# A nanobody against a Vibrio antirestriction protein

The binder, a 113-residue nanobody, covered a mostly helical surface of a Vibrio antirestriction protein, where nonpolar side chains lay among amides and acids.

Target sequence: MITSSILGQDDRLRFFPSITKQYIFFEQAVYHFFEKMCEDYDGAYWEFVELDNGGKFLYPRGKDIWHLVNSTTQESHDLSAEAAGICVTLITLSYYAMNAWEQEDQIELNKLAILEQQLYQYAMQLSEADNIRNIIN

Starting nanobody sequence: QVQLQESGGGLVQPGGSLRLSCAASGTDVGINVMGWYRQAPGKERELVASITWKGYILYAESVEGRFTISRDNVKNTLYLQMNSLKPEDTAMYYCRDENYDSWGQGTQVTVSS

Here is the predicted structure of the unmutated complex.
Amino acid sequence: MITSSILGQDDRLRFFPSITKQYIFFEQAVYHFFEKMCEDYDGAYWEFVELDNGGKFLYPRGKDIWHLVNSTTQESHDLSAEAAGICVTLITLSYYAMNAWEQEDQIELNKLAILEQQLYQYAMQLSEADNIRNIIN
Amino acid sequence: QVQLQESGGGLVQPGGSLRLSCAASGTDVGINVMGWYRQAPGKERELVASITWKGYILYAESVEGRFTISRDNVKNTLYLQMNSLKPEDTAMYYCRDENYDSWGQGTQVTVSS
């Protein structure tokens, strides 16, 4: 069973750099994708989470339930804050992995692909696993 | 415990072909990020080919168009098909599981006339 830990304030600065060399853009992409998926989103404080298998994700505080829509498929679900954050983190990791592949950046691609798989394993042990899978496709 | 066992190396003439296999246990070749690396004498180990869990593939520029990475999820085995081999492809070839940072013991490929 994969376990999660919320980062304390002193560790937050290293969170995005530990994901990608493009960490400033990655962070902005997470918020941008979430805004596109969640009509009611008007900013939030985000918790940063590390998994004991090495995976990472972030989720928005402020609501117990977030309504997410994948605008391409029109798939929609009401999700906990954790599940909503996992969805947008997986989508963002997938986008950046595709970009690394297009740039033929093997080291970056492998790193992002490993993080994506590690987060997906965690997501699939949650009660919301089916909803997460449906949203991110 | 991840175990990776390479096979299929050998001596071959320039222009020849070999297929390397990497039989895996304790890991899932189909969902982990996997790679083939090689090391010639006196040189650093270098990536030859990698494949991600979603099927993104990268090749080193020196082998692109000649080598093909693939996997058989039923046999839990990673492959490297090597065609149009050149003397500069001579090296010890290693299979790597990138998720667990695990290496096989290697298989020697020697290309000489």

Numbering is sequential along each chain and follows no antibody scheme. The target site ran from S94 to Q121, with E104 and D105 in a loop between helices. All structures and binding changes came from computation, not laboratory measurement. Each variant was compared with the parent sequence, the best design up to that point, and all substitutions were in the binder.

## 1. L58I

The L58I variant was predicted to bind more tightly than the starting design. In CDR2, leucine had packed against target W101, E104, Q106 and L109, and isoleucine kept all but W101 in this model. Its branched shape may have fitted better, though the contacts did not explain the gain. L58I entered the parent sequence.

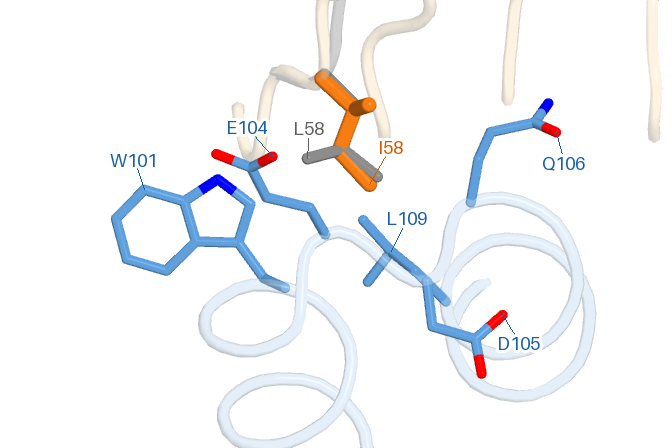
L58I beside target W101, E104, D105, Q106 and L109, with the old side chain gray, the new one orange and target residues blue. These views use one predicted model apiece and draw its polar contacts as dashes; the text goes by what most predictions agree on, which may be fewer bonds.

## 2. S50T and Y56M

Annotation for S50T with Y56M: predicted to enhance affinity. In CDR2, serine had only grazed target Q106 and N110, whereas threonine packed against Q106 and hydrogen-bonded to N110. Methionine covered target M98, W101 and L109 as tyrosine had, perhaps adapting more easily to that hydrophobic patch. This variant alone could not apportion credit, and both substitutions were carried forward.

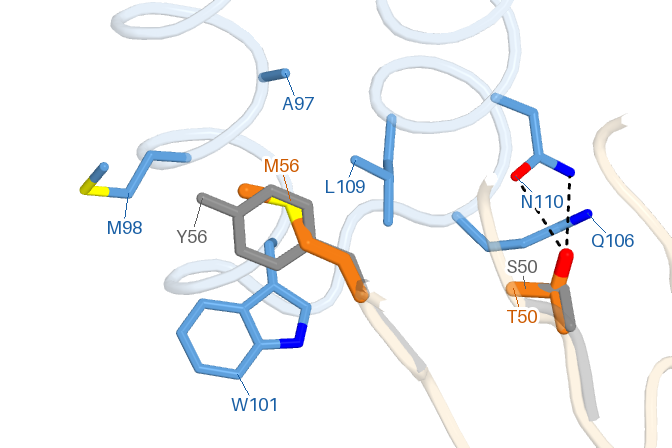
S50T and Y56M with target A97, M98, W101, Q106, L109 and N110.

## 3. G30S and I31R

The bottom line on G30S with I31R was essentially unaffected predicted binding. Neither residue at CDR1 position 30 held a steady target contact. Isoleucine 31 had brushed target Q117 and Q121, while arginine made a backbone hydrogen bond to Q117 without evident benefit. The parent sequence stayed.

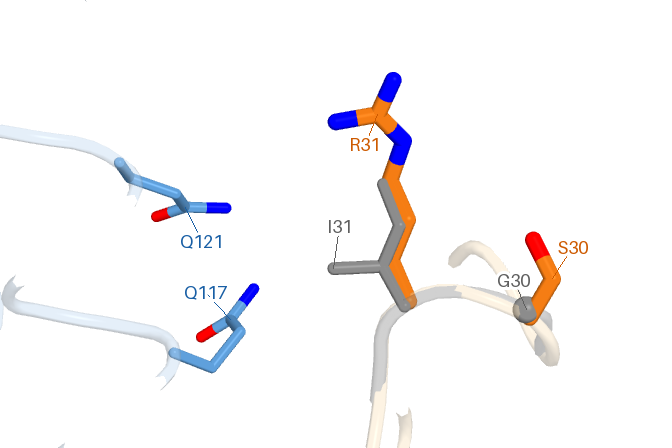
G30S and I31R near target Q117 and Q121.

## 4. K54Q and I58P

Under K54Q and I58P, the predicted interface became far weaker. No reliable pose emerged. In the parent sequence, CDR2 K54 formed a salt bridge with target E116, and I58 packed against W101, E104, Q106 and L109. Glutamine lacks the charge and proline constrains the backbone, so either could have been responsible. Neither was kept.

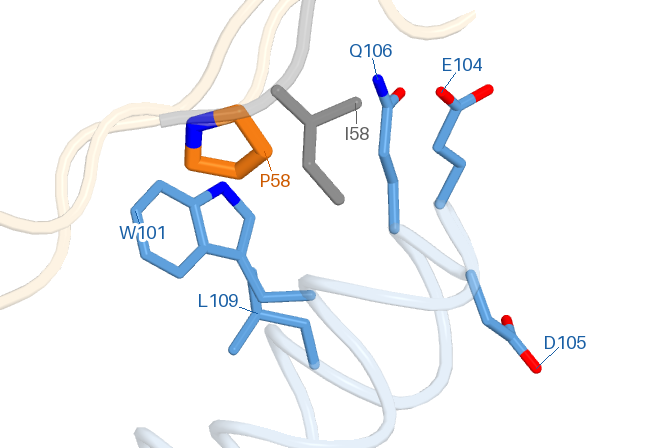
I58P with target W101, E104, D105, Q106 and L109.

## 5. G30S

The G30S variant was expected to bind about as well as the parent sequence. Serine, like glycine, made no lasting contact, consistent with a position outside the interface. Glycine was retained.

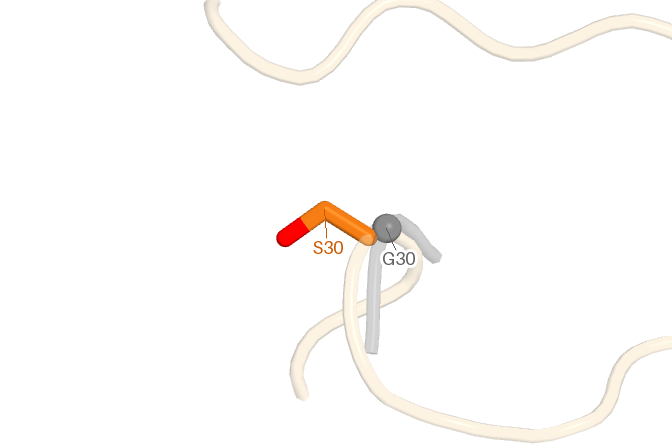
G30S, with no target residue close enough to be drawn.

## 6. I31V

Annotation for I31V: roughly affinity-neutral in the prediction. The shorter valine still skimmed target Q117 but no longer reached Q121, a touch that apparently mattered little. Isoleucine stayed.

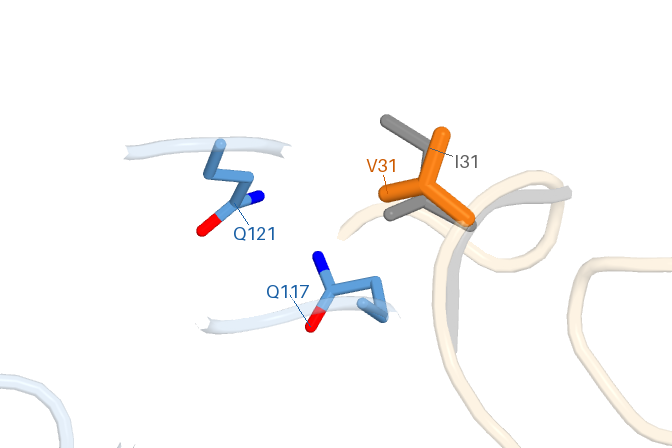
I31V near target Q117 and Q121.

## 7. I31K and T50I

For I31K with T50I, the bottom line was much poorer predicted binding. Lysine made a backbone hydrogen bond to target Q117. Isoleucine 50 packed against N110 but lost threonine's hydrogen bond to it and the contact with Q106. Binder Y37 also lost its hydrogen bond to Q106, and V33 its packing against N110. New contacts from binder K54 to S94 and binder E98 to N110 did not compensate. Removing a hydroxyl beside two amides was a plausible cause, though not isolated, and the pair was dropped.

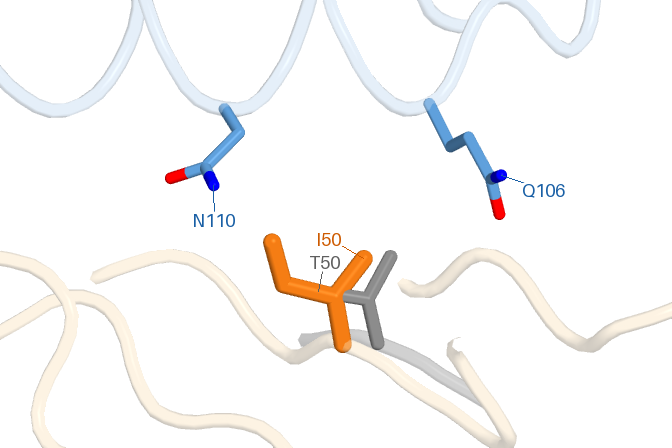
T50I with target Q106 and N110.

## 8. W53F

Under W53F, the modelled interface weakened. This CDR2 tryptophan had packed against target A113, E116, Q117 and Y120 and hydrogen-bonded to the A113 backbone. Phenylalanine, smaller and without a ring NH, kept only Q117. These losses apparently outweighed new hydrogen bonds from binder K54 to S94 and binder E98 to N110, and tryptophan stayed.

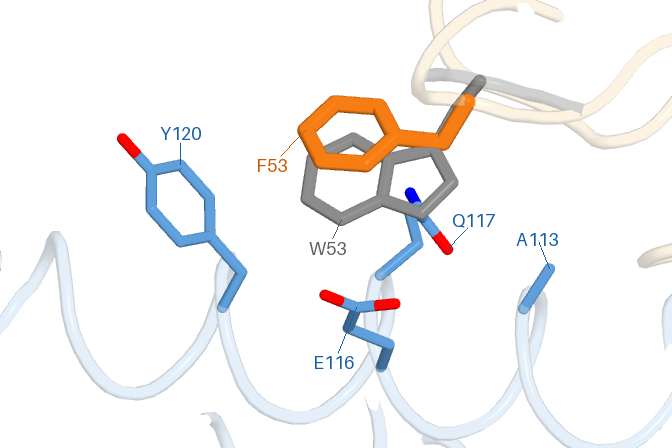
W53F with target A113, E116, Q117 and Y120.

## 9. V33E

The V33E variant was predicted to bind far less tightly than the parent sequence. In CDR1, valine had rested against target N110, A113 and I114, and glutamate kept only the last two. Pressing a charge against nonpolar residues probably cost hydration without providing a partner. Valine was retained.

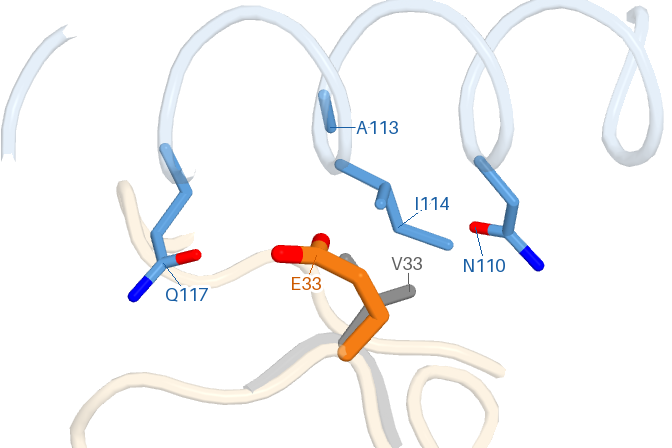
V33E with target N110, A113, I114 and Q117.

## 10. T50K and N99E

Annotation for T50K with N99E: predicted to reduce affinity greatly. The variant could not be placed with confidence. T50 had engaged target Q106 and N110, and N99 in CDR3 had packed against I114. A long lysine may have crowded the first site, or an acid may have suited the second poorly. Both were discarded.

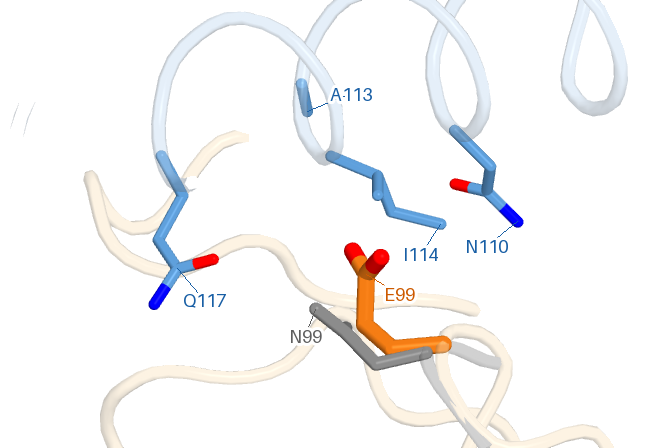
N99E, laid onto the earlier design's pose, with target N110, A113, I114 and Q117.

## 11. I57F

The bottom line on I57F was far poorer predicted binding. This CDR2 position kept its backbone hydrogen bond to target W101, but contacts shifted elsewhere. Binder Y37 and T50 lost their hold on Q106, while T50 gained packing against N110 and binder Y59 a backbone hydrogen bond to Q106. The bulky ring may have repositioned neighbouring residues, and isoleucine stayed.

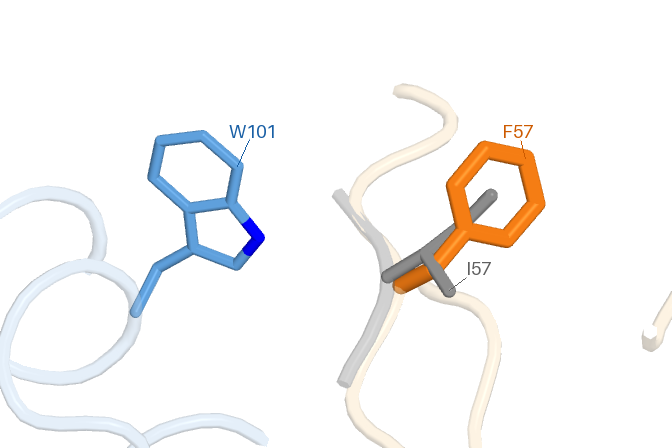
I57F beside target W101.

## 12. T50S

Under T50S, the computed interface was neither clearly stronger nor weaker. Serine gave up threonine's packing against target Q106 and hydrogen bond to N110, touching both only lightly. Since this reversal cost no evident ground, Y56M probably supplied most of the gain in variant 2. The parent sequence kept threonine.

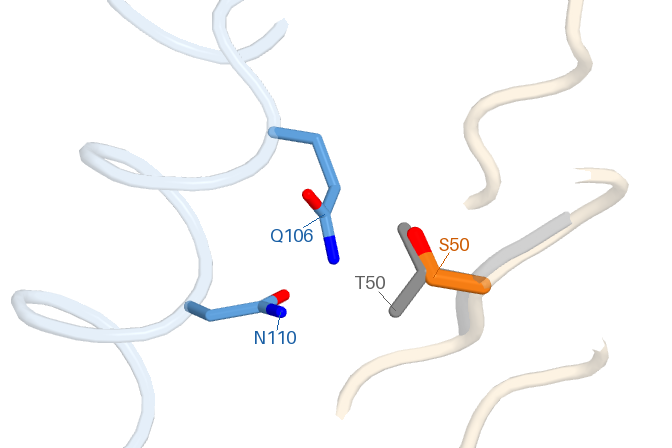
T50S with target Q106 and N110.

## 13. W53H

The W53H variant was expected to bind less tightly than the parent sequence. Histidine packed against target A113 and E116 but lost Q117, Y120 and the hydrogen bond to the A113 backbone. Binder K54 gained a hydrogen bond to S94 and stopped packing against E116. As with phenylalanine, a single ring seemed too small, and tryptophan stayed.

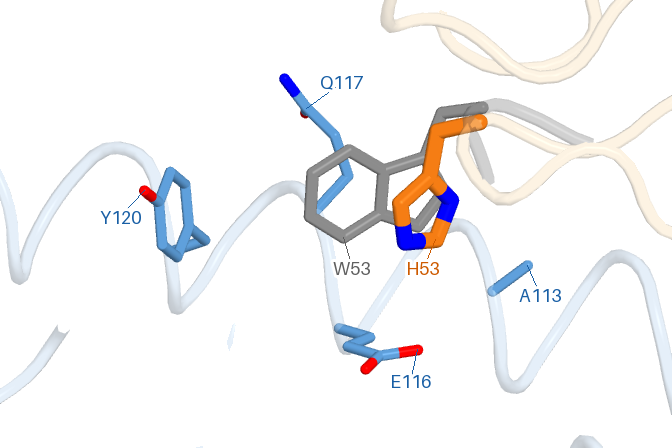
W53H with target A113, E116, Q117 and Y120.

## 14. V33R and I58K

Annotation for V33R with I58K: strongly affinity-reducing in the prediction. No dependable pose was found. Long, charged side chains replaced compact ones that had packed against partly nonpolar surfaces, including target A113 and I114 for V33, and W101 and L109 for I58. Either change might have disrupted the fit, and neither was kept.

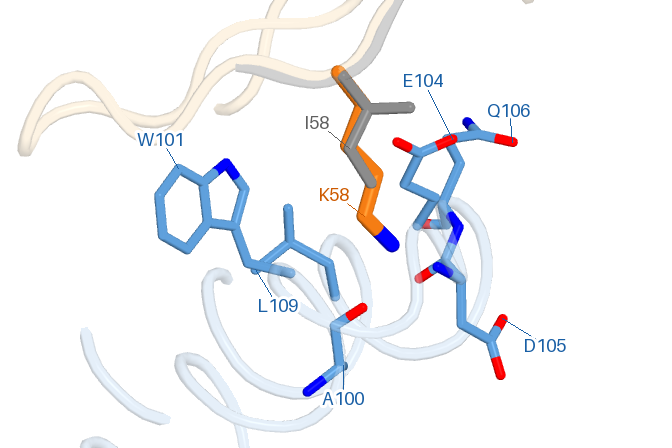
I58K, laid onto the earlier design's pose, with target A100, W101, E104, D105, Q106 and L109.

## 15. I31L

For I31L, the bottom line was little change in predicted binding. Leucine lost the faint contact with target Q121 and just reached Q117, again suggesting a peripheral position. The parent sequence was unchanged.

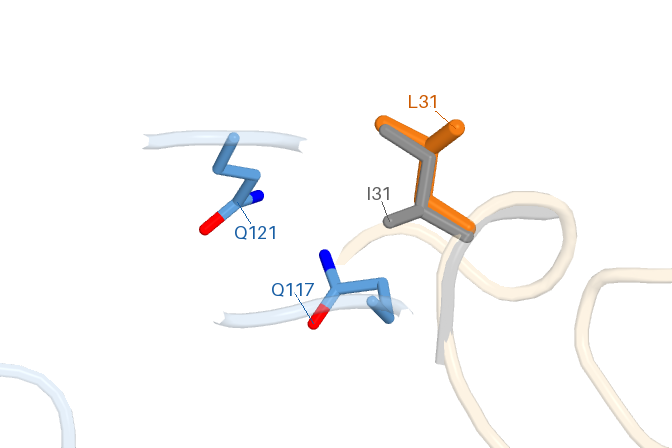
I31L near target Q117 and Q121.

## 16. W53L and M56I

Under W53L and M56I, the predicted interface became much weaker. The model settled on no trustworthy pose. Leucine lacks the breadth and hydrogen-bond donor that tryptophan had used around target A113, and isoleucine may have fitted M98, W101 and L109 less well than flexible methionine. Their effects could not be separated, and both were dropped.

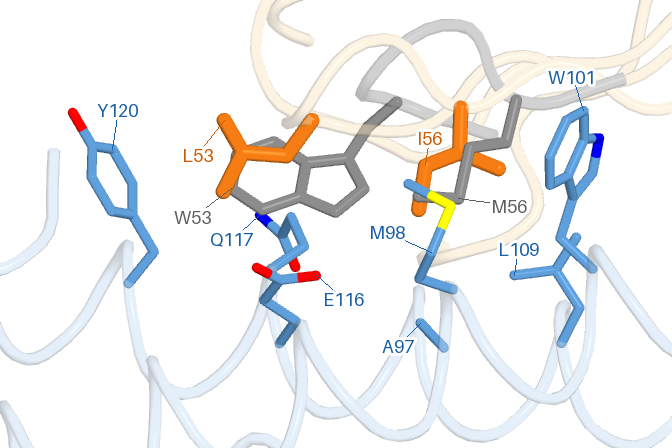
W53L and M56I with target A97, M98, W101, L109, E116, Q117 and Y120.

## What this target wants from a binder

The best design was variant 2, carrying S50T, Y56M and L58I. It was predicted to bind better than the start, and its modelled interface was moderately confident.

Final nanobody sequence: QVQLQESGGGLVQPGGSLRLSCAASGTDVGINVMGWYRQAPGKERELVATITWKGMIIYAESVEGRFTISRDNVKNTLYLQMNSLKPEDTAMYYCRDENYDSWGQGTQVTVSS

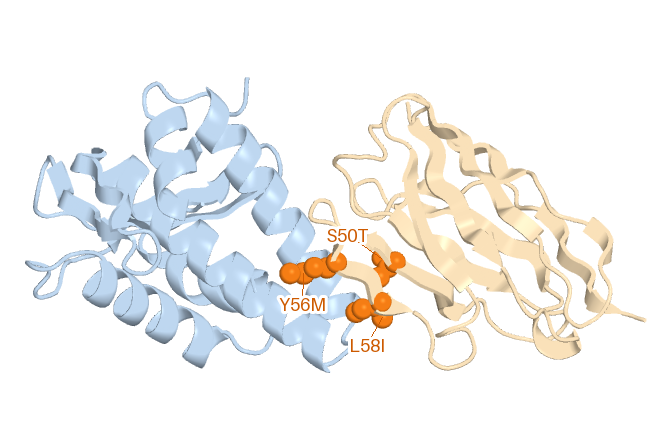
The final complex, with the target pale blue, the binder pale orange and side chains differing from the start as orange spheres.

CDR2 carried most of the modelled interface. The predictions favored tryptophan at binder position 53, spanning target A113, E116, Q117 and Y120, and methionine at 56 and isoleucine at 58 against the surface around W101 and L109. They also favored nonpolar valine at 33 against A113 and I114, isoleucine over phenylalanine at 57, and a small hydroxyl-bearing residue at 50 beside Q106 and N110. Binder K54 paired with target E116 and binder N99 packed against I114, though neither was changed alone.

The predictions argued against smaller rings at 53, an acid at 33 and a bulky ring at 57. Large residues at 50, and proline or lysine at 58, were suspect on the evidence of paired substitutions only. Positions 30 and 31 appeared tolerant but offered no predicted gain.